# Designing a helical minibinder for a HEPN domain-containing protein

A methionine ringed by threonines and asparagines marks the helical binding site on the target, a HEPN domain-containing protein from Chitinophagaceae. The binder has 66 residues, with two helices joined by a loop. All structures and outcomes here are computed, and no design has been made or measured.

Target: MISMAVKIYEEYKNIALKPFAEKLQSEYYNAIEISCAASKLQCEKIKSIEISESPLQYAVLCLNVIAEIEKHVSNRKQIYMPYVHTLTEKVRDSHDCTNCSGSCKINHNMHILDLNATNEEMTKVLSRLQLSTLPLYSETMYPDAYRVLRSNMTMLETNLTELFFLENNYLIPKIAEAQKNINAGNR

Starting binder: SRELEIAFLGSVDETYEAIGLVRSVPESHPDAPRLQRDLRAANEELRSLRRRRTRQLAAALRAARQ

Predicted starting complex, target first:
Amino acid sequence: MISMAVKIYEEYKNIALKPFAEKLQSEYYNAIEISCAASKLQCEKIKSIEISESPLQYAVLCLNVIAEIEKHVSNRKQIYMPYVHTLTEKVRDSHDCTNCSGSCKINHNMHILDLNATNEEMTKVLSRLQLSTLPLYSETMYPDAYRVLRSNMTMLETNLTELFFLENNYLIPKIAEAQKNINAGNR
Amino acid sequence: SRELEIAFLGSVDETYEAIGLVRSVPESHPDAPRLQRDLRAANEELRSLRRRRTRQLAAALRAARQ
């Protein structure tokens, strides 16, 4: 049985690993970094203003979450994008990992497990922020900086949620297929 | 403006939740072809809106850093 999610994103199934990873970087990783930077400026604006305790508390919580998001995206860009590039080169050059030491296979498995585990961790971070800030949603007396920050954080959450879906359902399987092709020889 | 920003985020949240709800609908469901078309169109609109907002934020960051 094929889910509707597979049908909605069907075009991504047929994109090769490297161009798919490049699409994730341009559409998600880079965009999330921009949103993080803009949101940090809004947090600092709120902190510099003498305002009620609730918007200040929200700005402080958001700064902590933004730091976690930036760390997460930096890991993707600094570790996984070069890894995908290396993996793609090995497939293109018909590299036979069955003649290497065991370190290639161990490293591949750790990368797949780490991708999934870090997505679950970040999902928990986002959920904690949402739960911690539910009482802060009254907005009639709050400054525009708070509303802009709230808007930016909502966009960050939706971007990350879609990113995790794409990574879990398309990036990881494409990495696994590339690993299989290297191990089986020439594909 | 703020009103446009709020409408944008409300639309994004509703579209994402609808996509999530329909993602598990089996292909054999009588409405699956229509739901697939509607959700694909909504997802494309969502991506377009987020790209536009990201460009706005990037421009604002460049202006603030000058």

## The second helix and its neighbors

Trial 1 combines F8L, R50Q and L57K. Binder F8 has no stable contact, R50 bonds to target N159 and E162, and L57 rests on target S35 and A38. Benchmarked against the starting design, the variant ranks lower for predicted binding. It has no reliable pose, so the cause is unresolved.

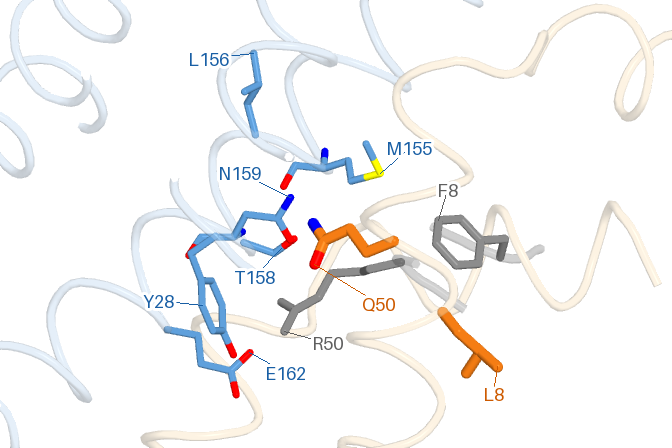
R50Q and F8L overlaid on the earlier pose near target M155, N159 and E162, with old side chains gray, new ones orange and target residues blue. Here and below, any dashes link polar atoms that lie close in one sampled model; some don't hold up in repeat predictions, and the text doesn't count them.

Trial 2 makes V22R and R51K. Binder V22 grazes target M4, and R51 forms a salt bridge with target E27. Scoring suggests poorer binding. The placement is again uncertain, leaving no contacts to explain the result.

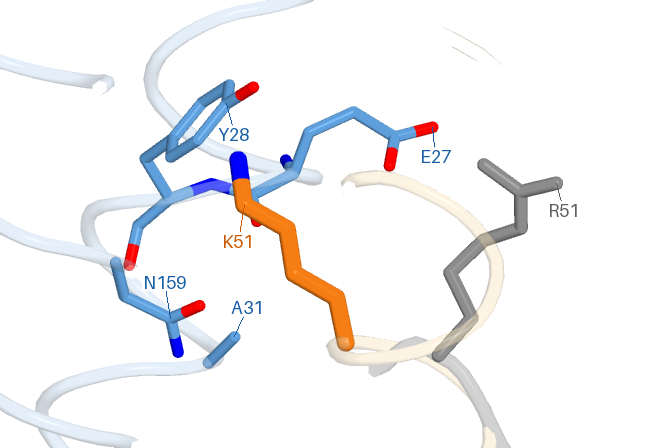
R51K overlaid on the earlier pose near target E27, Y28 and A31.

Trial 3 pairs R23K with L57Q. Binder R23 contacts target M4, A5 and Y9, while L57 lies against target S35 and A38. The predicted consequence is a gain in binding, and both changes carry forward. K23 makes no lasting contact, but Q57 hydrogen-bonds to target S35 and N152 and reaches M155, which binder F8 now also touches. An amide may suit this partly polar patch, though neither change is isolated.

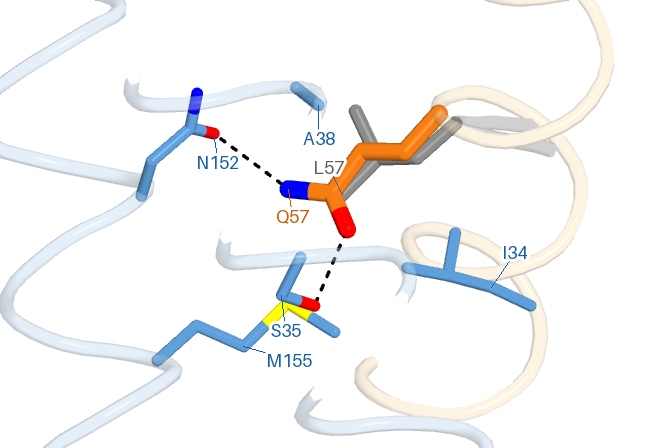
L57Q beside target S35, A38, N152 and M155.

## Both helices along the target's methionine patch

Trial 4 introduces F8I, A32S and L46P. Binder F8 covers target T154 and M155, A32 has no regular partner, and L46 brushes target T158. Against the best design so far, predicted binding ranks much lower. No dependable pose emerges; proline may disrupt helix 2 because it lacks a backbone hydrogen-bond donor.

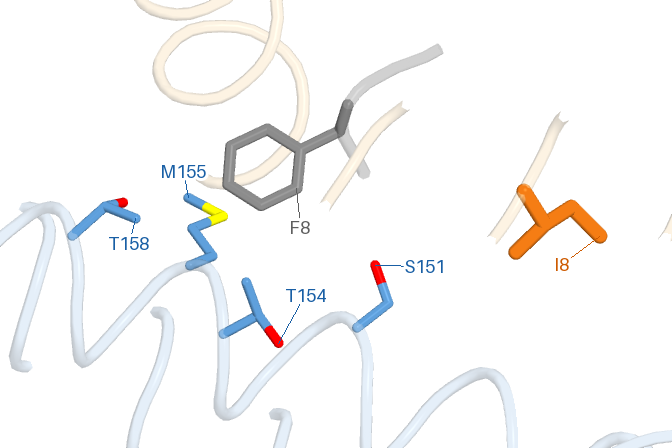
F8I overlaid on the earlier pose near target T154 and M155.

Trial 5 combines F8I with A58F. Binder F8 sits on target T154 and M155, and A58 on target I34. Modelling suggests poorer binding. F58 still meets I34, while I8 loses its hold on the target, perhaps because isoleucine lacks the ring's reach.

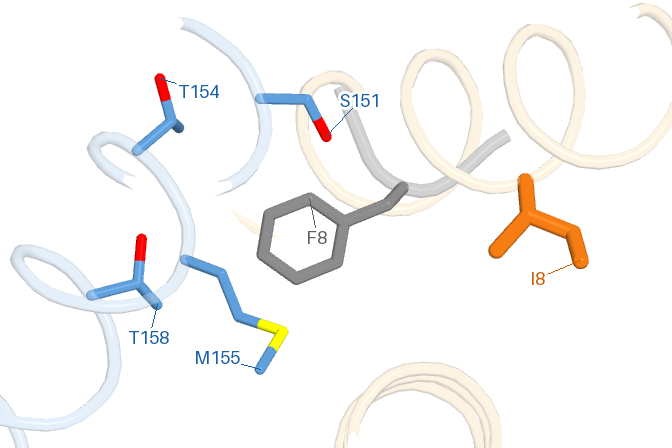
F8I beside target S151, T154, M155 and T158.

## The polar contacts of the second helix

Trial 6 makes Q36M and R47K. Binder Q36 leans on target K7, and R47 hydrogen-bonds to target Y12. The computed effect is a large loss of binding. The pose is unreliable, so lysine's lesser hydrogen-bonding capacity is only a possible cause.

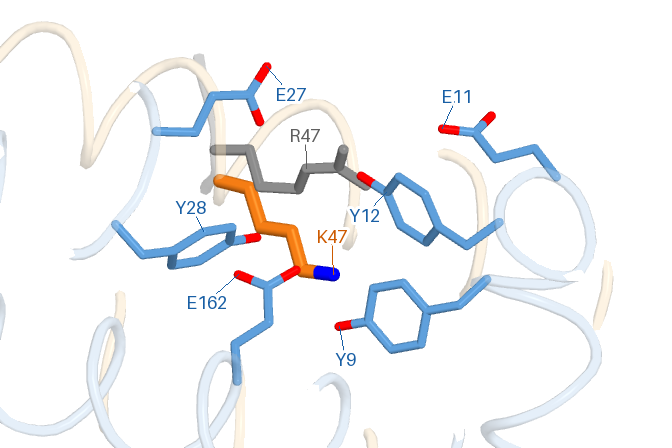
R47K overlaid on the earlier pose near target Y12, E27 and E162.

Trial 7 pairs Q36E with Q57L. Binder Q36 touches target K7, and Q57 bonds to target S35 and N152. The variant ranks below the best design so far for predicted binding. E36 gains a salt bridge with K7, but L57 forfeits both hydrogen bonds and the contact with target M155. The new charge pair may not offset returning leucine to polar surroundings.

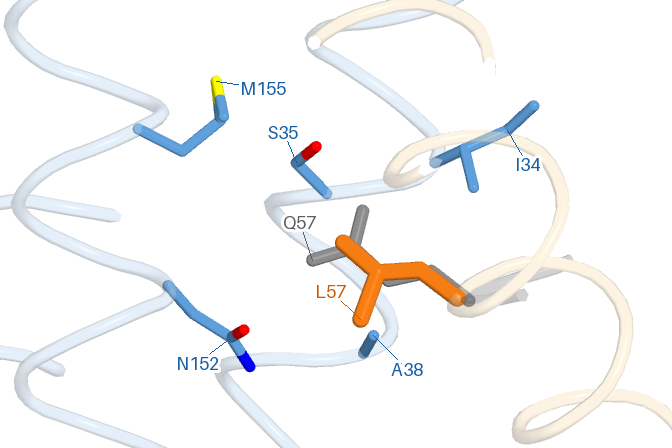
Q57L beside target S35, A38 and N152.

Trial 8 introduces N43F and Q57D. Binder N43 touches target I8 and hydrogen-bonds to Y9, while Q57 spans target S35, A38, N152 and M155. Scoring suggests much better binding, and both changes are retained. F43 lies against target I2, I8 and Y9, and binder R40 gains a salt bridge with target E11. D57 touches only target A38, so the glutamine's hydrogen bonds are dispensable here. Added aromatic packing plausibly contributes, though the changes are not separated.

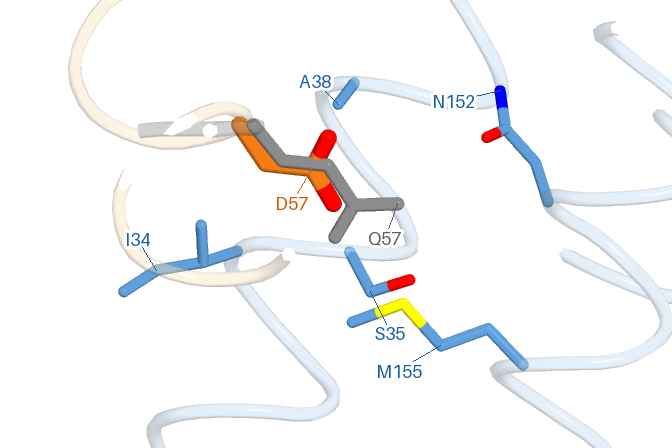
Q57D beside target S35, A38 and N152.

Trial 9 combines L21A, F43H and R50M. Binder L21 makes no stable contact, F43 covers target I2, I8 and Y9, and R50 lies along target M155, T158 and N159, bonding to N159 and E162. The predicted result is a gain in binding, and all three changes carry forward.

A21 stays clear of the target. H43 keeps a ring against target I8 and Y9 and hydrogen-bonds to Y9 and E162. M50 preserves the arginine's packing without its charge, while binder R47 now bonds to target N159 and the backbone of E27. The improvement may come from H43 and R47 taking over the polar partners of R50.

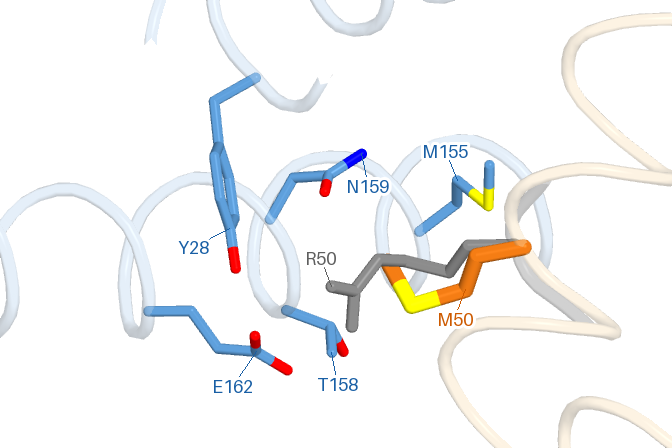
R50M beside target M155, T158, N159 and E162.

## The first helix and the binder's ends

Trial 10 makes L9N, M50Y and A64W. Binder L9 rests on target T154, M50 on target M155, T158 and N159, and A64 grazes target L41. Compared with the best design so far, predicted binding ranks far lower. W64 reaches L41, but N9 loses its contact, Y50 loses T158, and binder R2 and E5 leave target R147. Weaker anchoring of helix 1 may be responsible.

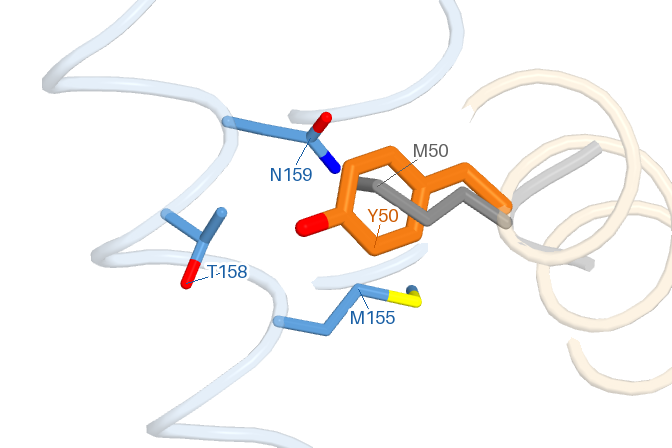
M50Y beside target M155, T158 and N159.

Trial 11 pairs V22L with A64L. Binder V22 sits against target M4, and A64 only skims target L41. Modelling suggests much poorer binding. L64 meets L41, but L22 hardly reaches M4, and binder R2 and E5 again leave target R147. Extra bulk at either position may unseat helix 1.

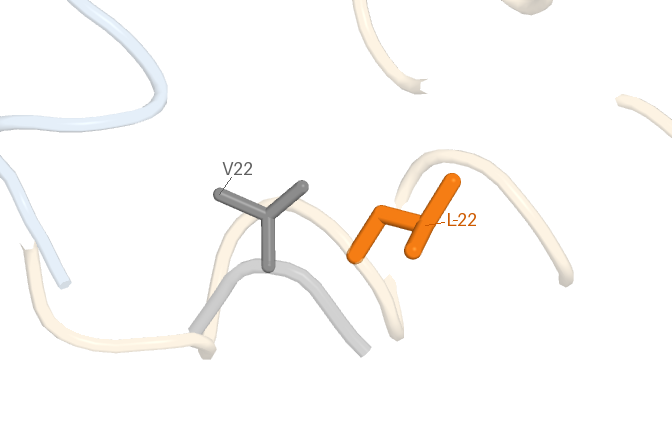
V22L, with the old binder overlaid on the new pose and no target residue close enough to draw.

Trial 12 introduces E5Q, P26L and L46H. Binder E5 touches target S151 and forms a salt bridge with R147, P26 has no stable partner, and L46 brushes target T158 and E162. The computed consequence is a large loss of binding. The pose shifts: H46 bonds to E162, but Q5 and L26 make no lasting contact. Removing the charge pair may loosen helix 1.

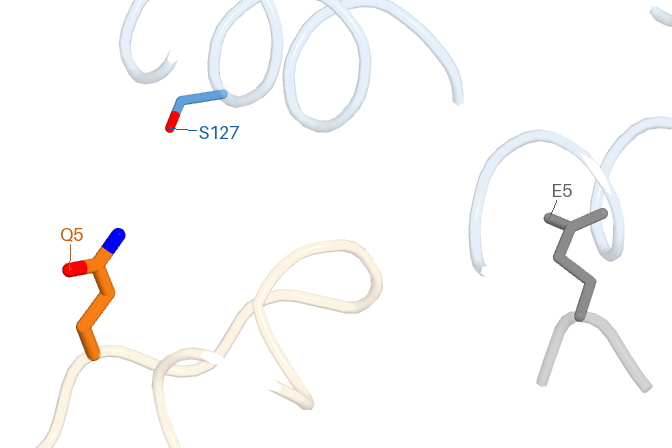
E5Q near target S127, with the old binder overlaid on the new pose.

## The length of the second helix

Trial 13 combines I19L, R53Q and L61F. Binder I19 has no regular partner, R53 hydrogen-bonds to target S151 and N152, and L61 nestles among target I34, A37 and L41. The variant ranks far below the best design so far for predicted binding. In a different pose, L19 meets target T154 and M155, Q53 grazes target F165 and N169, and F61 loses contact. Two anchors may have been disrupted together.

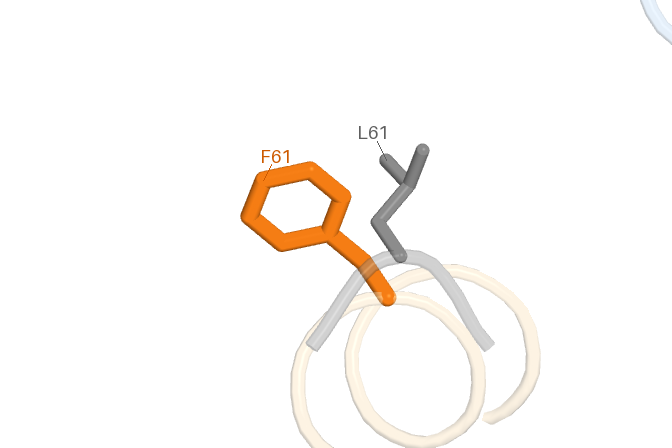
L61F, with the old binder overlaid on the new pose and no target residue close enough to draw.

Trial 14 makes F8Y, R40S and R47M. Binder F8 covers target T154 and M155, R40 pairs with target E11, and R47 with target E27 and E162. Scoring suggests much poorer binding. The binder docks differently, and none of the new side chains holds a contact. Removing two arginines from this acidic surface is a likely contributor.

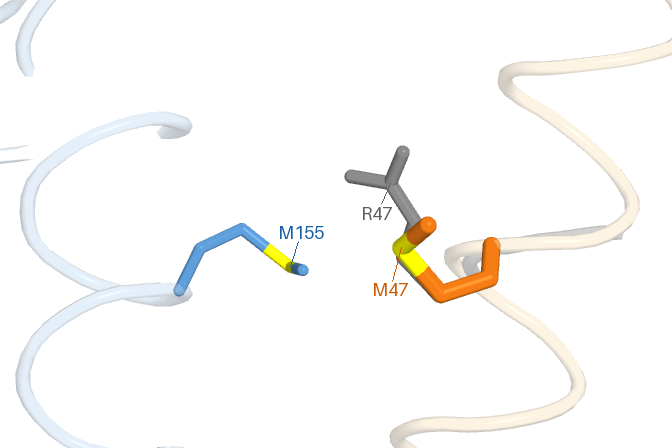
R47M near target M155, with the old binder overlaid on the new pose.

Trial 15 introduces K23A, L46I and R53M. Binder K23 skims target M1 and A5, L46 brushes target T158 and E162, and R53 bonds to target S151 and N152. The predicted effect is a large loss of binding. The binder relocates, with I46 on target T161, M53 on target F165 and A23 unengaged. As in trial 13, losing the hydrogen bonds of R53 may free it to move.

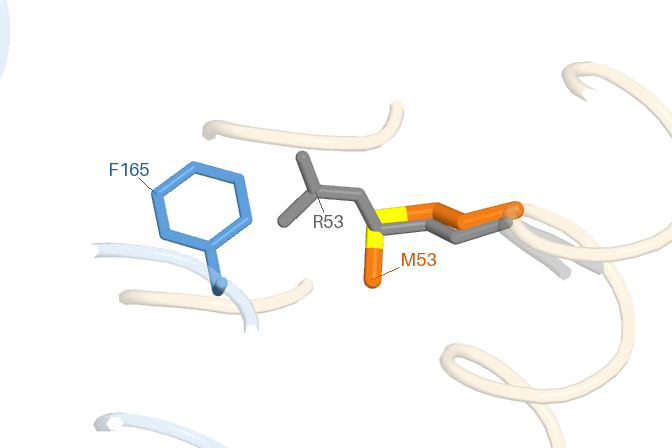
R53M near target F165, with the old binder overlaid on the new pose.

## The whole interface

The best design comes from trial 9 and differs from the start by L21A, R23K, N43H, R50M and L57D. It ranks far above the start for predicted binding, and its modelled interface is confident.

Final binder: SRELEIAFLGSVDETYEAIGAVKSVPESHPDAPRLQRDLRAAHEELRSLMRRRTRQDAAALRAARQ

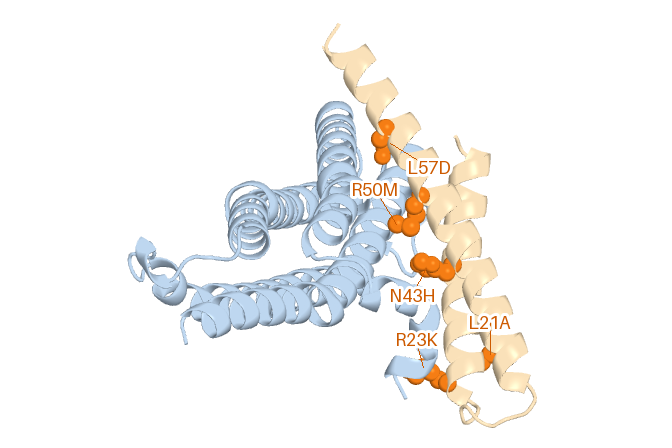
The final complex, with the target pale blue, the binder pale orange and side chains that differ from the start as orange spheres.

Because every trial combines changes, preferences at single positions remain inferences. On helix 2, the predictions favor arginines at binder positions 40, 47 and 51, facing target E11, E27 and E162, and at 53, facing target S151 and N152. They favor a ring at 43 against target I8 and Y9, particularly one that can hydrogen-bond, and a flexible methionine at 50 along target M155. Aspartate or glutamine suits 57, while binder T54, A58 and L61 pack around target I34.

On helix 1, the predictions favor binder E5 opposite target R147, F8 and L9 over target T154, and V22 against target M4. They disfavor removing the salt bridges, replacing F8 or R53, placing proline within helix 2, and enlarging binder positions 22, 58, 61 or 64.